A nanobody against an LpdD-like protein, edit by edit

The starting design is a nanobody (VHH) modelled against a helical face of its target, an LpdD-like chaperone-like domain-containing protein from Lactobacillaceae. None of these binders has been made or tested, and all structures and outcomes are computed.

Target sequence: MHVKTLASTEQTVQFAVTETDYTMHLKLERQTSDLLIQIIGGDVPHYGVITTVDKTGKALTTALPSRPGHVHQEKVLIDQVLKTVKPLITNNAVLVSGMHVNEITPAQMRAAMPMAHELGVALAKWLKAHPDQTQVVTYAK

Starting design: QVQLQESGGGLVQPGGSLRLSCAASGFTFSDYTMNWVRQAPGEGREWVSSIIMYPGLTYYADSVKGRFTIARDNVKNTLYLLMDSLKSDDTAVYYCARADGFAYGDLEAMDSWGQGTQVTVSS

Numbering runs sequentially along each chain and follows no antibody scheme. In the binder's CDR1, Asp31 forms a salt bridge with target Arg110. CDR2 lays Ile52, Tyr54, Leu57 and Tyr59 across target Val76, Asp79, Gln80, Met113, Pro114 and His117. In CDR3, Asp100 also pairs with target Arg110, Phe102 occupies a largely nonpolar patch, and Tyr104 rests on target His72 and Val76. Each mutant is built on, and compared with, the best design so far, called the parent.

1. G56D changes a CDR2 glycine that only grazes target Lys83. The variant's predicted grip is about as tight as before, so the parent stays. Asp56 makes a backbone hydrogen bond to Lys83 and binder Pro55 meets target Gln80, but binder Tyr54 loses target Met113. These changes may cancel.

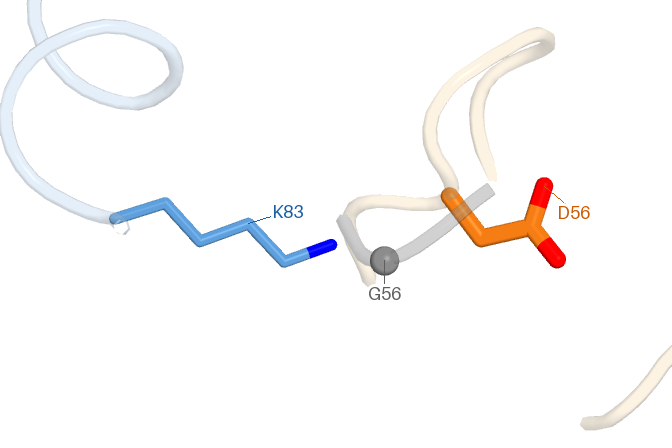
G56D beside target Lys83, with the old side chain gray, the new one orange and target residues blue. In every panel, a dashed line is a polar contact in that particular model; the text counts only contacts that most of the models share.

2. F102W enlarges the CDR3 ring that lies against target Gln73, Val76, Leu77, Ala112 and Met113. Predicted verdict: neutral, and the edit is not kept. Tryptophan retains those partners and adds Met109. Binder Ala103 gains a backbone hydrogen bond to target Gln73, while binder Tyr104 leaves target His72, possibly offsetting the extra contact.

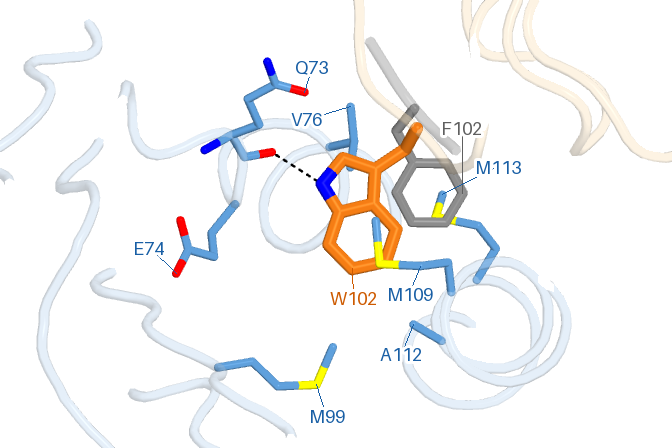
F102W among target Gln73, Val76, Met109, Ala112 and Met113.

3. D31Y replaces the CDR1 aspartate that is salt-bridged to target Arg110. After this edit, the binder is predicted to bind far more loosely, and the parent stays. No reliable bound arrangement emerges. A likely reason is that a bulky neutral ring cannot replace the negative charge facing the arginine.

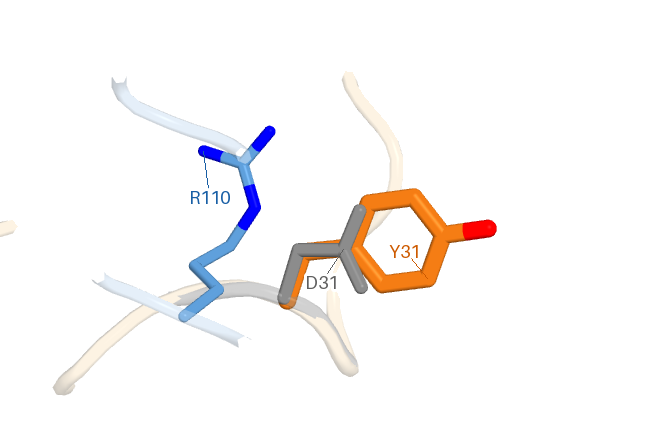
D31Y laid onto the parent's pose, beside target Arg110.

4. I52W puts tryptophan where a CDR2 isoleucine touches target Val76 and Met113. The variant's computed grip is much looser, so isoleucine stays. The binder cannot be placed with confidence. Both residues are hydrophobic, which suggests that the double ring is too large for the space.

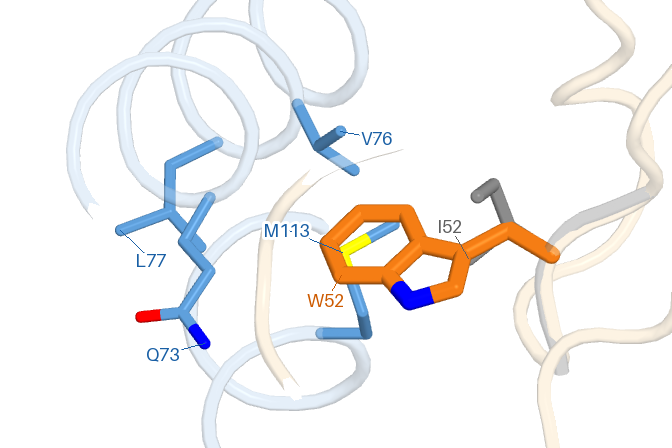
I52W laid onto the parent's pose, with target Gln73, Val76, Leu77 and Met113.

5. Y32S shrinks a CDR1 tyrosine that merely brushes target Arg110. Predicted verdict: a large loss, and the edit is dropped. The binder's position on the target becomes uncertain, which so faint an original contact does not explain.

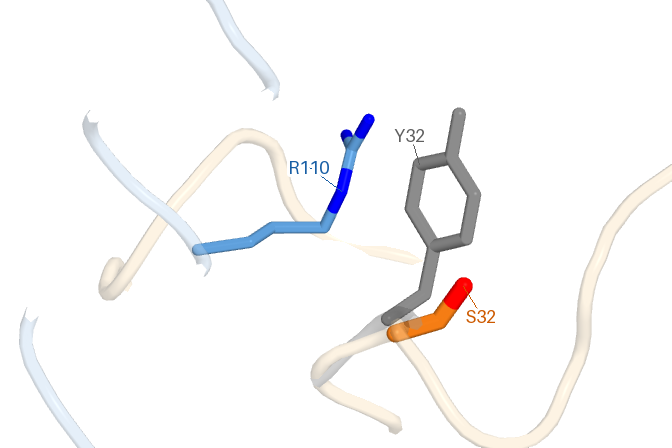
Y32S laid onto the parent's pose, near target Arg110.

6. Y59K replaces the CDR2 tyrosine that rests on target Val76 and hydrogen-bonds to Asp79. With lysine, the binder is expected to bind far more loosely, so the parent stands. No dependable pose results. Although lysine could in principle pair with Asp79, its flexible chain probably covers Val76 less well than a ring.

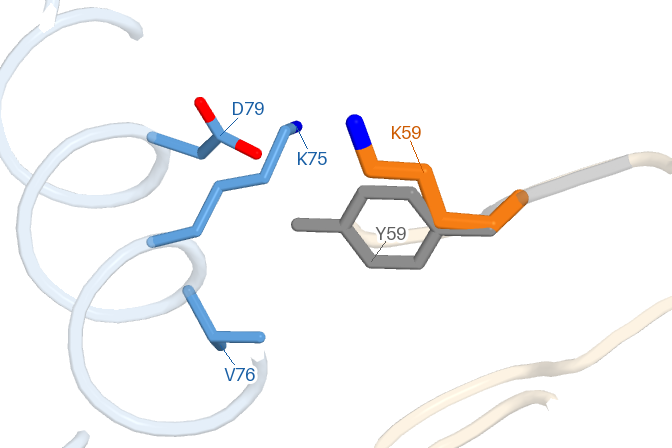
Y59K laid onto the parent's pose, with target Lys75, Val76 and Asp79.

7. M53Y and G105E come together. In CDR2, Met53 only skims target Arg110, and in CDR3, Gly105 has no steady partner. The variant's predicted grip is tighter, and it becomes the parent. Tyr53 lies against target Arg110 and Met113 and hydrogen-bonds to the backbone of both, while Glu105 hydrogen-bonds to target His72. Binder Gly56 also gains a backbone hydrogen bond to target Lys83. Both edited positions now engage the target, so neither can take sole credit.

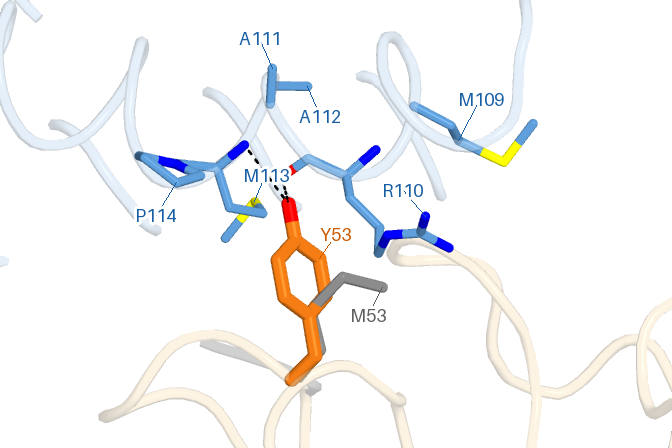
M53Y beside the target stretch from Met109 to Pro114.

8. F102I puts a branched side chain in place of the ring on target Gln73, Val76, Leu77, Ala112 and Met113. Computed verdict: neutral, leaving the parent unchanged. Isoleucine reaches all but Ala112. Binder Tyr104 gains a backbone hydrogen bond to Gln73, while binder Gly56 loses its bond to target Lys83. This patch apparently accepts nonpolar bulk without a ring.

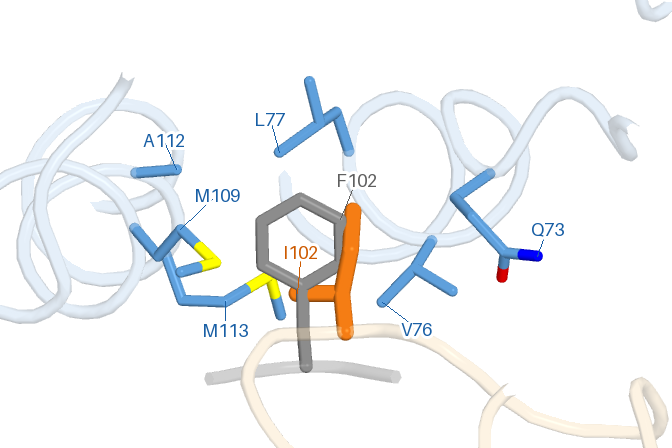
F102I among target Gln73, Val76, Leu77, Ala112 and Met113.

9. Y59F removes the hydroxyl that bonds to target Asp79, and F102V shrinks the residue covering the target's Val76, Leu77 and Met113 patch. After both edits, the binder is predicted to bind far more loosely, and neither is kept. Its placement is unreliable. The missing hydrogen bond, an underfilled patch or both could be responsible.

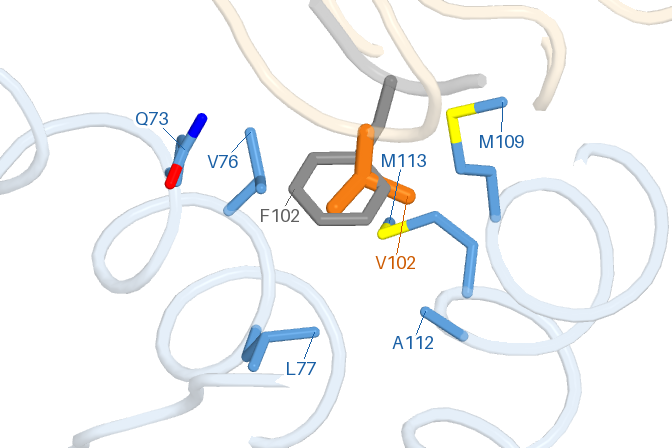
F102V among target Gln73, Val76, Leu77, Ala112 and Met113.

10. F102L tries leucine where the ring meets target Gln73, Val76, Leu77, Ala112 and Met113. The modelled grip is about the same, so phenylalanine remains. Leucine retains only Gln73 and Met113, which suggests that a sizeable hydrophobic residue here need not reproduce every contact.

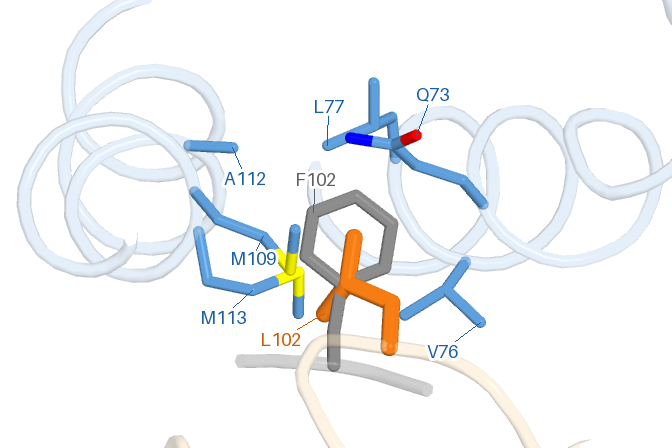
F102L among target Gln73, Val76, Leu77, Ala112 and Met113.

11. D31K reverses the charge lying against target Arg110, and L57Y enlarges the CDR2 leucine on target Asp79, Gln80 and Lys83. Predicted verdict: a large loss, and both are discarded. No trustworthy pose emerges. Lysine may repel Arg110 and tyrosine may crowd the helix, but this mutant cannot separate the two effects.

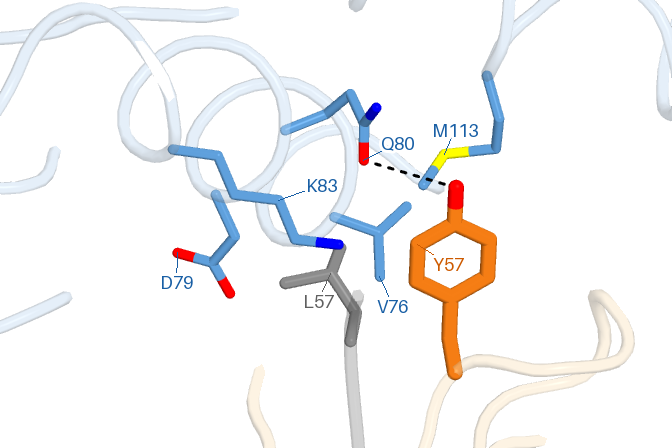
L57Y with target Val76, Asp79, Gln80 and Lys83.

12. Y32Q changes the CDR1 tyrosine, which has no lasting target contact in this parent. Afterward, the binder is expected to bind much as before, and the parent stays. Glutamine finds no partner either, and the backbone hydrogen bond to target Lys83 shifts from binder Gly56 to Pro55. Glutamine may support the loop better than serine, though the two are tried in different parents.

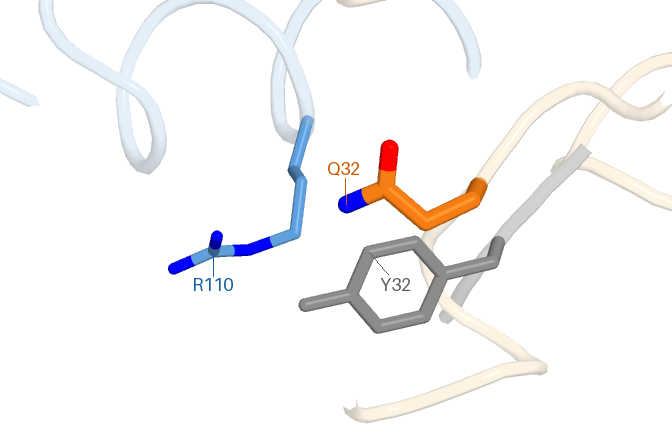
Y32Q near target Arg110.

13. Y53F strips the hydroxyl from the ring that touches target Arg110 and Met113 and bonds to their backbone. The predicted grip is essentially unchanged, so tyrosine stays. Phe53 keeps the packing without the hydrogen bonds. Binder Phe102 reaches target Met109, binder Tyr104 adds a backbone hydrogen bond to target His72, and binder Ile52 loses Met113. The ring seems to matter more than its hydroxyl.

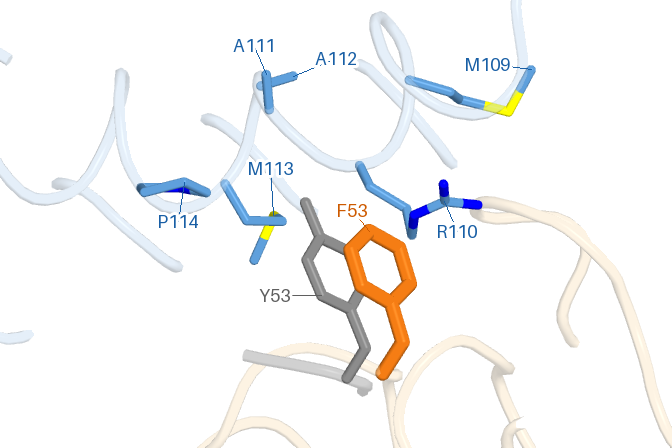
Y53F beside the target stretch from Met109 to Pro114.

14. L57N swaps the leucine on target Asp79, Gln80 and Lys83 for a polar residue of similar size. Computed verdict: a large loss, so leucine remains. The binder has no convincing placement. Polar target residues still have nonpolar carbon stems, and leucine probably suits these better than an amide does.

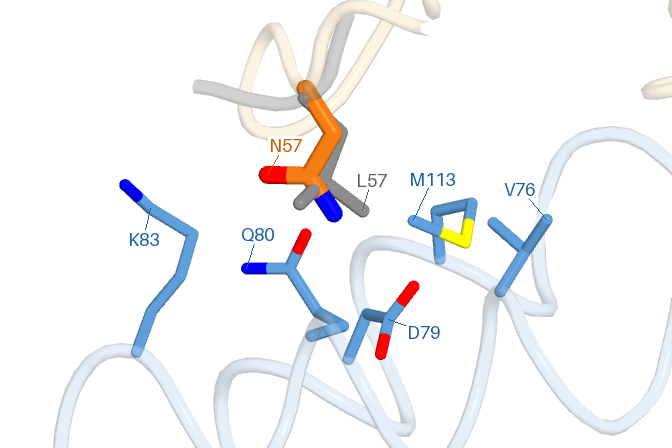
L57N laid onto the parent's pose, with target Asp79, Gln80 and Lys83.

15. G56D is paired with Y104W. Gly56 makes a backbone hydrogen bond to target Lys83, while Tyr104 rests on target His72 and Val76 and hydrogen-bonds to the histidine. After these edits, the binder is predicted to bind far more loosely, and neither is kept. Asp56 forms a salt bridge with Lys83, but Trp104 retains only Val76, and binder Tyr54 loses target His117. Since G56D alone is neutral in an earlier parent, losing His72 is the likelier cause, though unproven.

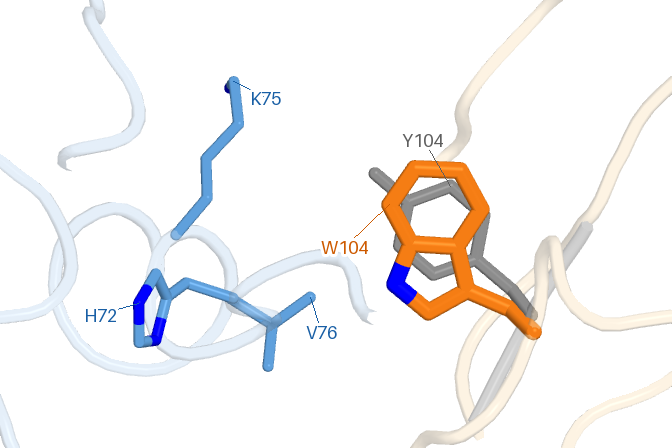
Y104W with target His72, Lys75 and Val76.

16. D100E lengthens a CDR3 acid that, in this parent, only grazes target Pro106, Met109 and Arg110. The variant's computed grip is tighter, and it becomes the parent. Glu100 lightly touches just Pro106 and Met109. Its longer reach may help, but these contacts do not explain the gain.

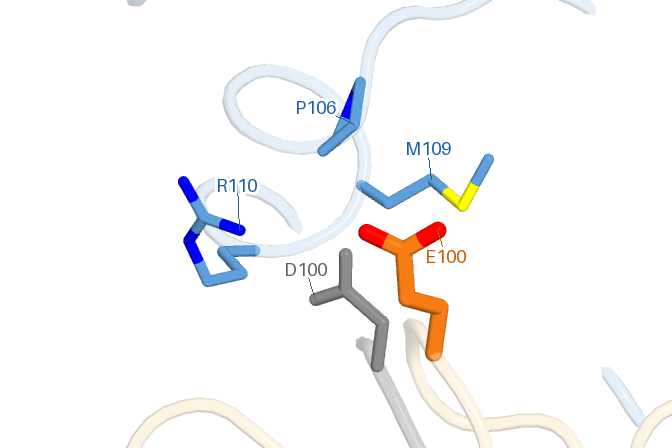
D100E with target Pro106, Met109 and Arg110.

17. Y59K is combined with E100Y. Tyr59 lies on target Val76 and Asp79 and hydrogen-bonds to the latter, while Glu100 brushes target Pro106 and Met109. Predicted verdict: a large loss, and the parent stands. The bound arrangement is uncertain. Y59K alone behaves similarly in the starting design and could account for this, leaving the effect of E100Y unknown.

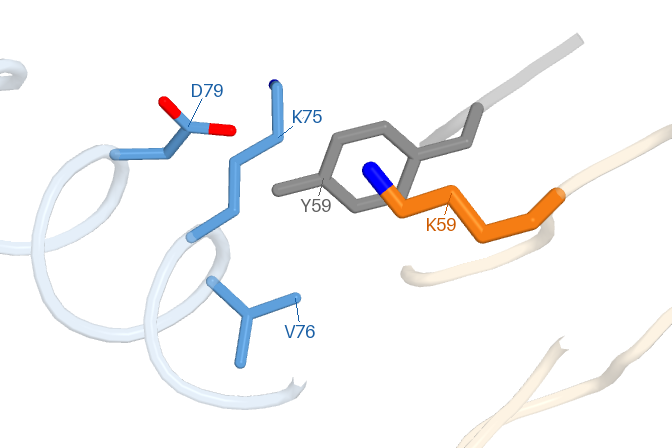
Y59K with target Lys75, Val76 and Asp79.

18. P55G replaces a CDR2 proline in slight contact with target Gln80 and Lys83. After this edit, the binder is predicted to bind more tightly, and the edit is kept. Gly55 makes a backbone hydrogen bond to Lys83. Proline makes that bond in some earlier designs too, so the benefit may come from glycine letting the turn settle with less strain.

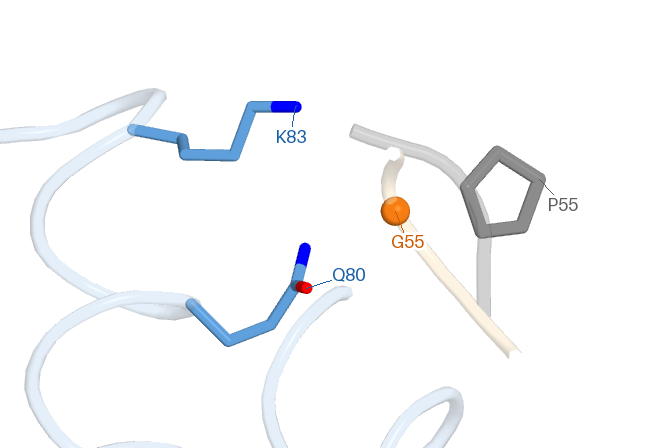
P55G with target Gln80 and Lys83.

The best design overall carries M53Y, P55G, D100E and G105E. It is predicted to bind far better than the start, and its interface is modelled with confidence.

Final design: QVQLQESGGGLVQPGGSLRLSCAASGFTFSDYTMNWVRQAPGEGREWVSSIIYYGGLTYYADSVKGRFTIARDNVKNTLYLLMDSLKSDDTAVYYCARAEGFAYEDLEAMDSWGQGTQVTVSS

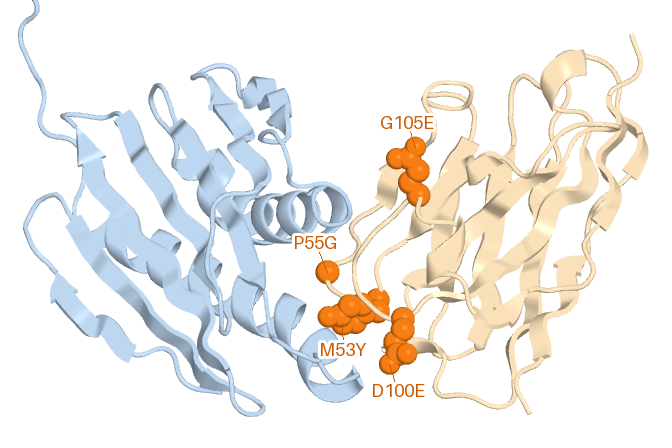
The final complex, with the target pale blue, the binder pale orange and side chains that differ from the start as orange spheres.

The predictions favor a binder that covers target Val76 and Met113 with well-fitted hydrophobic side chains. Binder Ile52 touches both, and Tyr54 extends the cover to target Pro114 and His117. Binder position 102 accepts phenylalanine, tryptophan, isoleucine or leucine, and position 53 does about equally well with tyrosine or phenylalanine. Position 57 favors leucine, with a flexible glycine nearby at 55.

Around this core, the predictions favor matched polar partners: binder Asp31 facing target Arg110, binder Tyr59 bonding to target Asp79, and binder Tyr104 and Glu105 bonding to target His72. Glutamate is preferred to aspartate at binder position 100, where in the final model it rests on target Pro106 and Met109.

The single edits to avoid are D31Y, Y32S, I52W, L57N and Y59K. D31K, L57Y, Y59F, E100Y, F102V and Y104W also deserve caution, but each appears only in a pair predicted to bind poorly, so its own effect remains unsettled.